The starting design is an antibody Fv that sits with both variable domains against its target, a cyclophilin-like domain-containing protein from Micrococcales. Every structure and binding outcome described here is computed, not measured.

Target sequence: MAPSPSTTPDSTATTPGTAVIVTIGSTTLRGQLWDNVAARDLATRLPLTATFRDYNAIEKTTHLELALTMEGMPVGDDPSPGEIGWYAPTSDLVLYYGDVGYWNGIARLGSFDSAGIELLAAGLRDVSVTIAPADG

Starting design: VH: QVQLVQSGAEVKKPGASVKVSCKASGYSFTVGAMNWVRQAPGQGLEWMGDIRLYTGLTQYDKKFQGRVTMTRDTSISTAYMELSRLRSDDTAVYYCARLGTGTRGQPPKMVWGQGTTVTVSS VL: DIQMTQSPSFLSASVGDRVTITCRASQGVGKYLAWYQQKPEKAPKRLIYAAKYLDSGVPSRFSGSGSGTEFTLTISSLQPEDFATYYCQQDYYTEWTFGQGTKLEIK

Predicted complex (target, then binder):
């Protein structure tokens, strides 16, 4: 057993894998942001609350006015259900609940607990989502 | 690759119903939504609705609400669109369309069926 | 309901011309705008997605631009195979909406 870290939930961008809380509607889930340039950019903008809307029955998306940096990110990627992503062509933050396959312009940023997959898939409704640093 | 093959042309009388099928080939039938779009002679493209292929949940344009039913049978990778109480202005080509999944080096494409001509005449 | 209005509805041009078609959305759609080409008796073919990105296999003479409510499709040097009807389409909202179309004829 490792000792519980004394670090506060105000974690810095230097922490590998930033722990987050993803609240979908009234349901709170654990998640993380990985240590890559786009995910670190998103981490500096937390807490973030936005309305996410359904796209093509595979994902929920929200537009960010200030695009995430893609410098150093792969040309594209193949996200899995339960992942948090960025779609650069439309400047959207994405919660994947279906298998989208490979797309140019996708950056994979992190993940949320698999309970979120069926929650997001439940309908066509817009949902309010908050992503916030996890409390220590 | 995802390919969509639709059922053949239909001639119907006013008041009847038509059911058009759209068979998908490819491994991810239950991913995403199947959209239905029609085009009357000399007219533009008109979205009718979609069906979420995994759940079967549907969304219809309000012009067709109450007359259209979209279903799917996952065991044979086939989606269906049924339009009831047909009238002469339902004469059109009916298309199914979906966004395919991509692979490294081949980004996803929007895939359309070949279209099904439905003629409603008395 | 969102309306998509194309301009012009009809266009006649010569091989080699630069052609521009515009599309206006009645509400903002961000960059969720696609352009389709449809030839007689064929299904539509998507040319451009996300306002400016070419689908694979689409010639580089096609380009798109715009965001929000105003979008443009440009063909930089018209070829004989480009005669067709062109549609813009939004998919920002859960429903799809197509523009009324622009018929491009080659002189």
């Amino acid at each position: 057993m490792a000792p519980s870290p004394s670090t506060t939930p105000d974690s810095t961008a230097t922490t590998p894998g930033t722990a987050v809380i993803v609240t979908i509607g009234s349901t709170t889930l654990r998640g993380q942001l990985w240590d890559n340039v786009a995910a670190r950019d998103l981490a500096t903008r937390l807490p973030l609350t936005a309305t996410f809307r359904d796209y093509n029955a595979i994902e929920k998306t929200t537009h960010l006015e200030l695009a995430l940096t893609m410098e150093g990110m792969p040309v594209g990627d193949d996200p899995s259900p339960g992942e948090i992503g960025w779609y650069a062509p439309t400047s959207d933050l994405v919660l994947y609940y279906g298998d989208v396959g490979y797309w140019n312009g996708i950056a994979r940023l992190g993940s949320f607990d698999s309970a979120g997959i069926e929650l997001l898939a439940a309908g066509l409704r817009d949902v309010s989502v908050t992503i916030a640093p996890a409390d220590g | 690759q995802v390919q969509l093959v639709q059922s053949g042309a239909e001639v119907k009388k006013p008041g009847a119903s038509v059911k058009v099928s759209c068979k998908a080939s490819g491994y991810s039938f239950t991913v995403g939504a199947m959209n239905w779009v029609r085009q009357a002679p000399g007219q533009g493209l008109e979205w009718m609705g979609d069906i979420r292929l995994y759940t079967g949940l549907t969304q219809y344009d309000k012009k067709f609400q109450g007359r259209v039913t979209m279903t799917r049978d996952t065991s044979i990778s086939t989606a269906y669109m049924e339009l009831s109480r047909l009238r002469s202005d339902d004469t059109a080509v009916y298309y199914c369309a979906r966004l395919g999944t991509g692979t490294r080096g081949q980004p996803p494409k929007m895939v359309w069926g070949q279209g099904t001509t439905v003629t409603v005449s008395s | 309901d969102i309306q998509m209005t194309q301009s012009p509805s009809f266009l006649s041009a010569s091989v080699g011309d630069r052609v521009t078609i515009t599309c206006r959305a009645s509400q903002g759609v961000g960059k969720y705008l696609a352009w389709y080409q449809q030839k007689p008796e064929k299904a539509p073919k998507r040319l451009i997605y996300a306002a400016k990105y070419l689908d694979s296999g689409v010639p580089s003479r096609f380009s798109g631009s715009g965001s929000g409510t105003e979008f443009t499709l440009t063909i930089s040097s018209l070829q004989p195979e480009d005669f067709a009807t062109y549609y813009c389409q939004q998919d920002y909202y859960t429903e799809w909406t197509f523009g009324q179309g622009t018929k491009l004829e080659i002189k």

Binder residues carry H: (heavy chain) or L: (light chain), and unprefixed residues belong to the target. Numbering is sequential along each chain.

H:Arg52 forms a salt bridge with Asp54, while H:Ala33 and H:Gly102 make main-chain hydrogen bonds with Asn56 and Tyr102, respectively. H:Leu99 and H:Pro108 rest against Trp103. The light chain covers Arg53, Tyr55, Pro89, Thr90 and Asp92. This design is the initial running best.

The first variant changes H:glycine 102 to asparagine, H:proline 108 to lysine and L:aspartate 91 to tyrosine. The original residues contact Tyr102, Trp103 and Tyr55, respectively. Set against the running best, it is predicted to be a much weaker binder. No reliable binding arrangement emerges, so contacts cannot show which substitution is responsible.

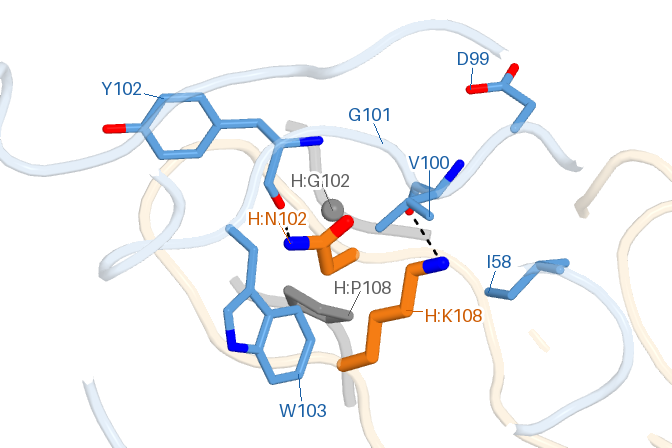
H:proline 108 to lysine and H:glycine 102 to asparagine near Tyr102 and Trp103, with old side chains gray, new ones orange and target residues blue. Dashes in these pictures mark polar contacts in a single prediction; a bond that most other predictions lack is treated as absent in the text.

Next come H:arginine 52 to lysine and H:threonine 101 to serine. The arginine pairs with Asp54, hydrogen-bonds to Tyr97 and touches Ala57 and Leu124; the threonine grazes Asp99 through Gly101. Should these substitutions be made, recognition is expected to deteriorate. Lysine keeps those arginine contacts and adds a hydrogen bond to the Gly123 backbone, so the contacts do not readily explain the decline.

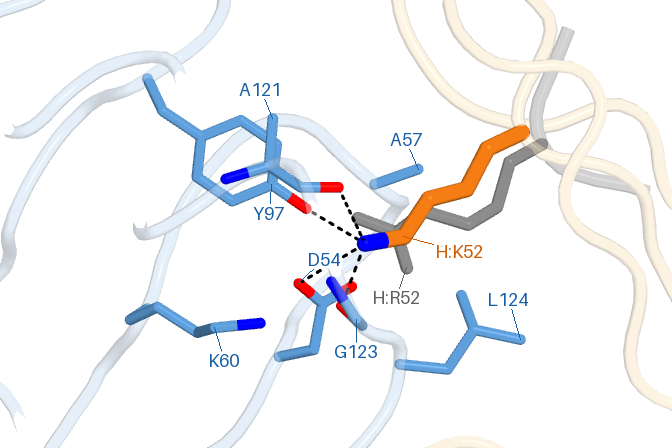
H:arginine 52 to lysine among Asp54, Tyr97 and Gly123.

Another variant combines H:alanine 33 to histidine, H:threonine 55 to valine and L:tyrosine 92 to tryptophan. The alanine bonds to the Asn56 backbone, the threonine brushes Ala121, and the tyrosine hydrogen-bonds to Arg53. Its computed affinity appears far lower than that of the running best. The complex is uncertain; histidine might crowd the close approach to Asn56, but its effect is not isolated.

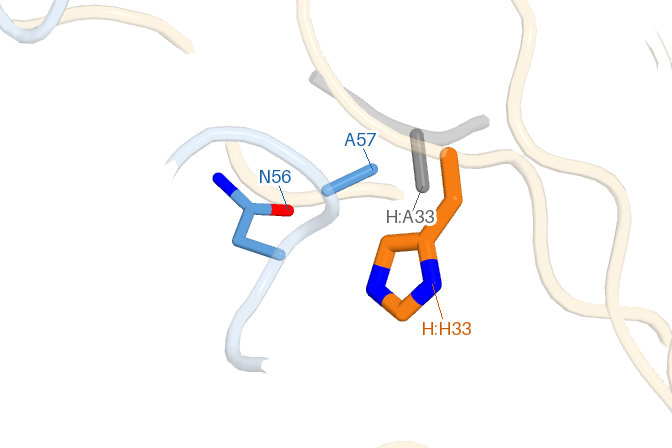
H:alanine 33 to histidine beside Asn56 and Ala57.

In CDR-H3, H:glycine 102 to tyrosine is paired with H:threonine 103 to leucine. The glycine bonds to the backbone of Tyr102, a residue the threonine only skims. Predicted affinity goes down sharply, and the binder cannot be placed with confidence. Glycine permits backbone shapes that other residues resist, which may matter in this loop.

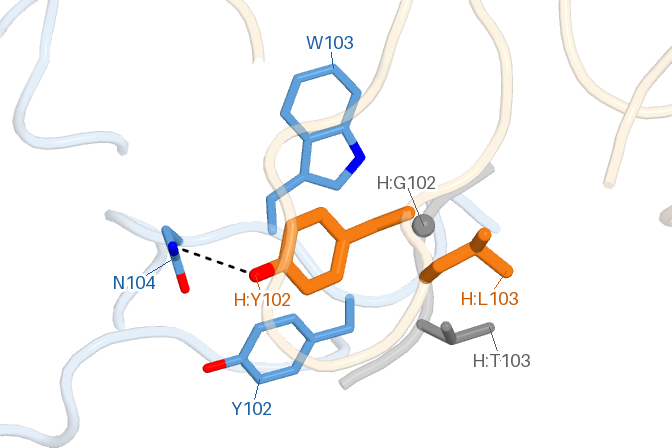
H:glycine 102 to tyrosine and H:threonine 103 to leucine near Tyr102, Trp103 and Asn104.

A related variant takes H:glycine 102 to histidine, H:threonine 103 to leucine and H:proline 108 to leucine, altering residues that meet Tyr102 and Trp103. The predicted verdict on binding: worsened. Again there is no dependable complex. Every replacement of this glycine has accompanied a loss, suggesting a structural role, although none comes alone.

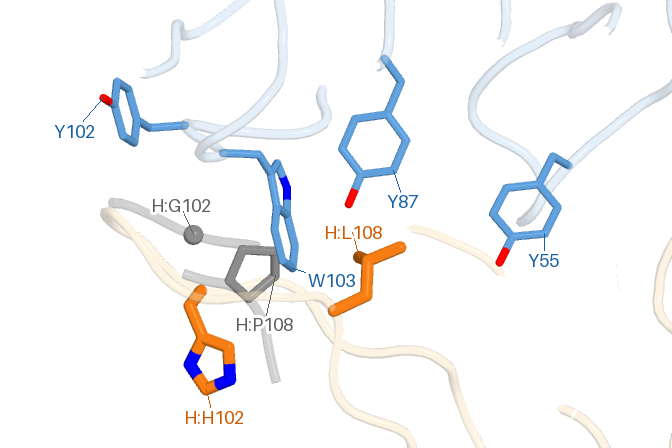
H:glycine 102 to histidine and H:proline 108 to leucine with Tyr55, Tyr102 and Trp103.

H:arginine 52 to leucine and H:leucine 99 to isoleucine change the partner of Asp54 and a residue lying against Asn56 and Trp103. This variant is modelled as a weaker binder than the running best, still the starting design. Its placement is unresolved. Leucine cannot form a salt bridge, and isoleucine branches closer to the backbone, so either substitution could contribute.

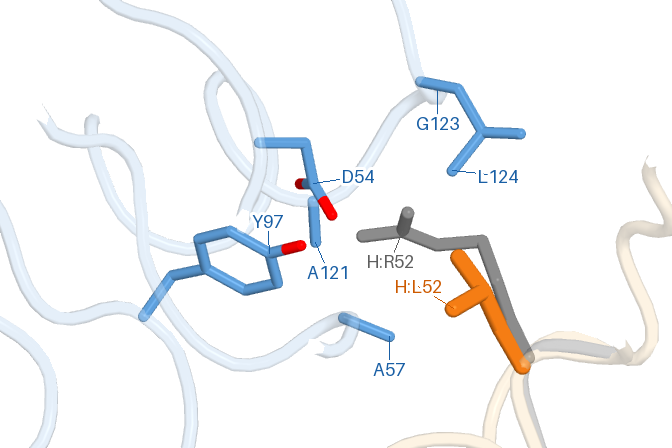
H:arginine 52 to leucine, laid onto the earlier design's pose, near Asp54, Ala57 and Tyr97.

In CDR-L1, L:tyrosine 32 to arginine replaces a ring that lies against Tyr55 and Thr90 and hydrogen-bonds to Asp92. With this substitution, recognition is predicted to improve greatly. Arginine keeps the packing, hydrogen-bonds to Thr61 and forms a salt bridge with Asp92. A long, positive side chain probably suits this acidic spot better than a neutral one. Elsewhere, H:Asp50 gains a salt bridge with Arg125, while hydrogen bonds to Tyr55, Tyr97 and Tyr102 disappear. This variant becomes the running best.

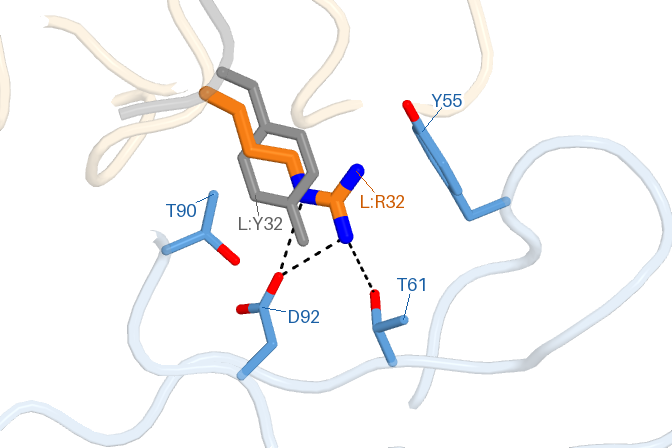
L:tyrosine 32 to arginine among Tyr55, Thr61, Thr90 and Asp92.

H:glycine 32 to alanine adds a methyl group where the binder lightly brushes Asn56, Ala57 and Ile58. Modelled affinity seems about the same as that of the running best. Alanine also makes only glancing contact, which may explain why. Although L:Asp91 regains its hydrogen bond to Tyr55, the substitution is not kept.

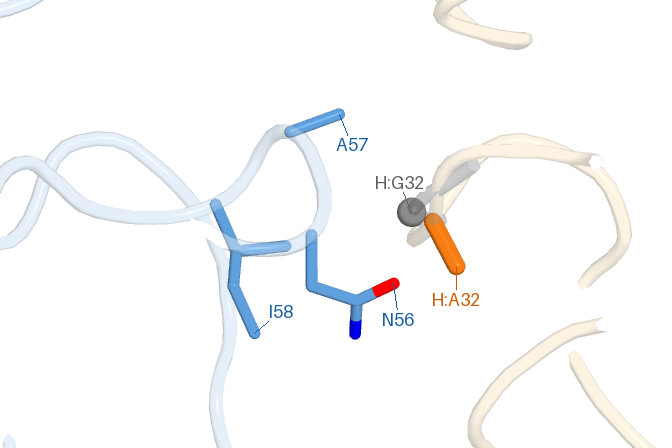
H:glycine 32 to alanine beside Asn56, Ala57 and Ile58.

In CDR-H2, H:leucine 57 to glutamate and H:threonine 58 to alanine alter residues that scarcely reach Arg125. Predicted affinity goes up. H:Glu57 engages Arg125 through a salt bridge and a backbone hydrogen bond, while H:Ala58 stays peripheral. Charge pairing is a plausible reason, though the two substitutions are not tested apart. Both enter the running best.

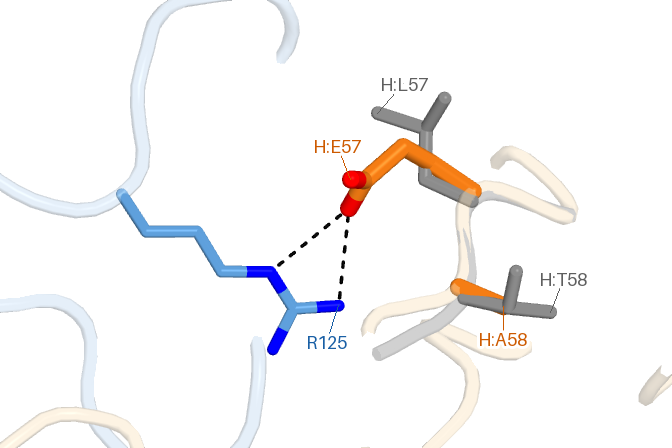
H:leucine 57 to glutamate and H:threonine 58 to alanine beside Arg125.

L:glutamate 95 to serine removes a charge from a position with no lasting target contact. The computed verdict on binding: essentially steady. Serine does not engage the target either, so it presumably has little to add, and the running best keeps its glutamate.

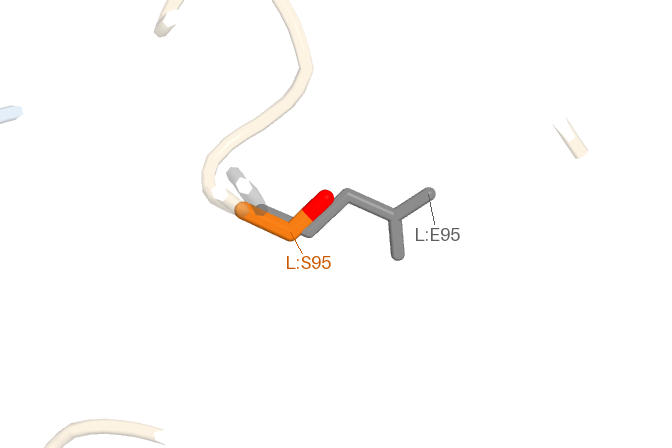
L:glutamate 95 to serine, with no target residue near enough to draw.

The next variant carries L:alanine 50 to leucine, L:tyrosine 92 to arginine and L:tyrosine 93 to leucine. The alanine sits against Pro89, both tyrosines contact Arg53, and L:Tyr92 also touches His63. Against the running best, it is predicted to bind far more weakly. L:Leu50 meets Tyr87 and Thr90 instead of Pro89, L:Arg92 loses hold of the target, and L:Leu93 stays on Arg53. L:Lys31 also lets go of Thr90 and Ser91. Extra bulk near Pro89 and repulsion from Arg53 are both possible causes.

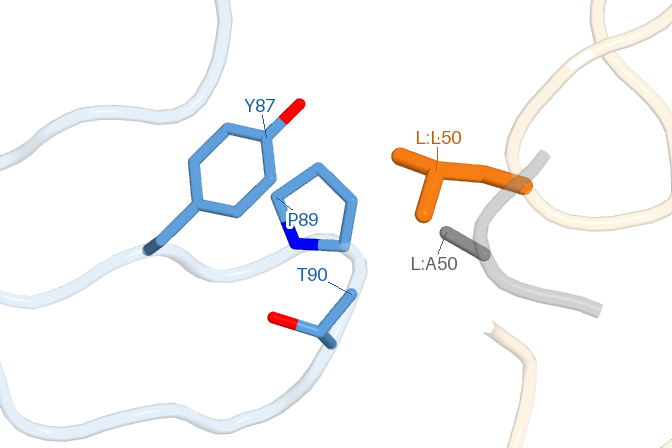
L:alanine 50 to leucine near Tyr87, Pro89 and Thr90.

H:threonine 103 to leucine now appears with L:aspartate 91 to glutamate and L:tyrosine 92 to histidine. The threonine grazes Tyr102, the aspartate grazes Tyr55, and the tyrosine contacts Arg53 and His63. Should all three be made, recognition is expected to improve. L:Glu91 lies against Tyr55 and hydrogen-bonds to it, perhaps helped by its longer reach. L:His92 preserves the hydrogen bond to Arg53, and H:Leu103 makes no persistent contact. The credit belongs to the set, which passes into the running best.

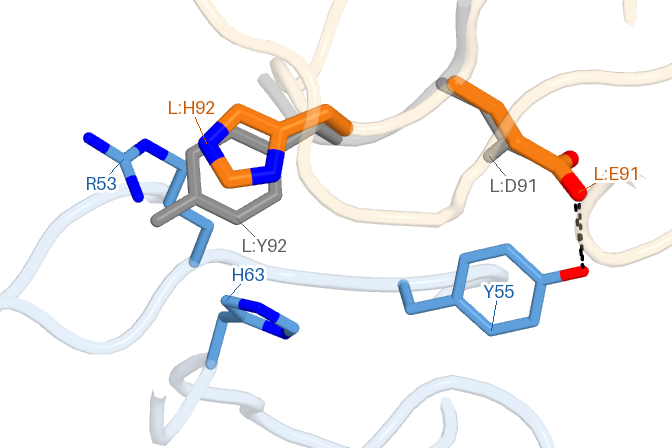
L:tyrosine 92 to histidine and L:aspartate 91 to glutamate with Arg53, Tyr55 and His63.

L:arginine 32 to tyrosine and L:histidine 92 to tyrosine return the partners of Asp92 and Arg53 to their starting identities. Computed affinity appears much lower than that of the running best. L:Tyr32 offers Asp92 a hydrogen bond in place of the salt bridge, and L:Tyr92 touches Arg53 without bonding to it. The result fits the earlier evidence that Asp92 favors a positive partner, though both reversions may contribute.

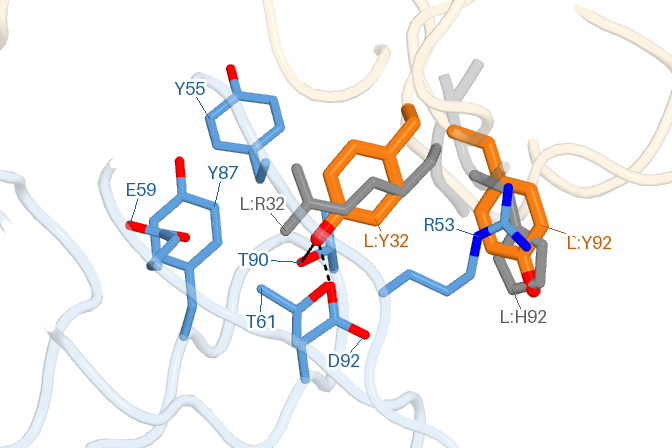
L:arginine 32 to tyrosine and L:histidine 92 to tyrosine near Arg53, Tyr55, Thr90 and Asp92.

L:arginine 32 to glutamine and L:glutamate 91 to aspartate shorten the side chains that bond to Asp92 and Tyr55. Predicted affinity goes down. Glutamine retains only the contact with Thr90, and L:His92 loses its hydrogen bond to Arg53. Since L:Asp91 still bonds to Tyr55, the missing arginine contacts are a plausible explanation, although this pair cannot establish it.

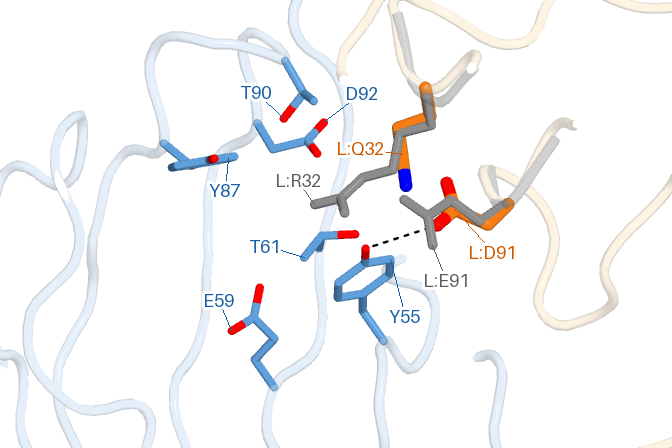
L:arginine 32 to glutamine and L:glutamate 91 to aspartate near Tyr55, Thr90 and Asp92.

L:threonine 94 to lysine replaces a small, neutral residue resting against Arg53 and Arg125. The predicted verdict on binding: greatly worsened. Lysine keeps only a faint contact with Arg53, and the hydrogen bonds from L:His92 to Arg53 and L:Lys31 to Ser91 vanish. A long, positive side chain probably fits poorly beside two arginines, and the threonine stays.

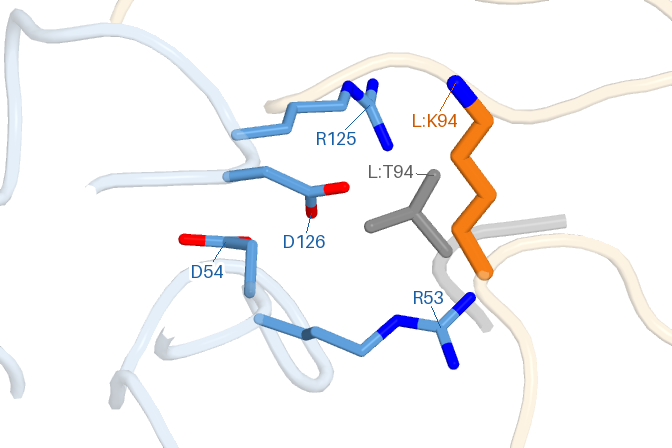
L:threonine 94 to lysine near Arg53, Asp54, Arg125 and Asp126.

The overall best design carries H:leucine 57 to glutamate, H:threonine 58 to alanine, H:threonine 103 to leucine, L:tyrosine 32 to arginine, L:aspartate 91 to glutamate and L:tyrosine 92 to histidine. Its interface is modelled with confidence, and it is predicted to bind far better than the starting design.

Final design: VH: QVQLVQSGAEVKKPGASVKVSCKASGYSFTVGAMNWVRQAPGQGLEWMGDIRLYTGEAQYDKKFQGRVTMTRDTSISTAYMELSRLRSDDTAVYYCARLGTGLRGQPPKMVWGQGTTVTVSS VL: DIQMTQSPSFLSASVGDRVTITCRASQGVGKRLAWYQQKPEKAPKRLIYAAKYLDSGVPSRFSGSGSGTEFTLTISSLQPEDFATYYCQQEHYTEWTFGQGTKLEIK

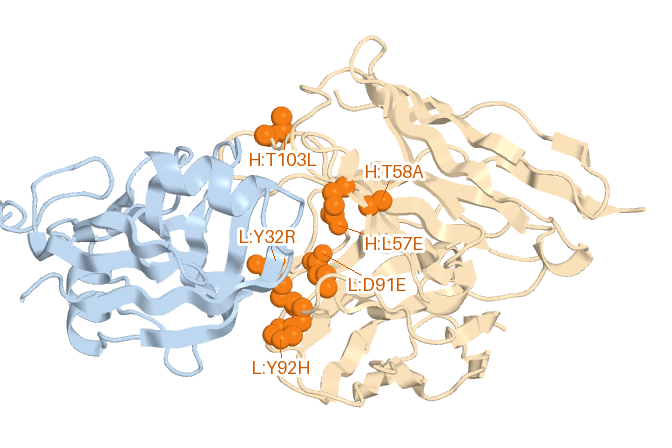
The whole final complex, with the target pale blue, the binder pale orange and side chains that differ from the start as orange spheres.

For this target, the predictions favor matched charges. The clearest case is L:Arg32 opposite Asp92, joined by H:Arg52 at Asp54 and the acidic H:Asp50 and H:Glu57 at Arg125. They also favor hydrogen-bonding partners for Tyr55 and Arg53, here L:Glu91 and L:His92, and the compact, neutral L:Thr94. Nonpolar H:Leu99 and H:Pro108 cover Trp103 in the best model.

The predictions argue against placing positive charge beside Arg53 and Arg125, or removing it opposite Asp92. More tentatively, because the evidence comes from combined substitutions, they favor keeping H:Arg52 and H:Pro108 and avoiding added bulk at H:Ala33, H:Gly102 and L:Ala50.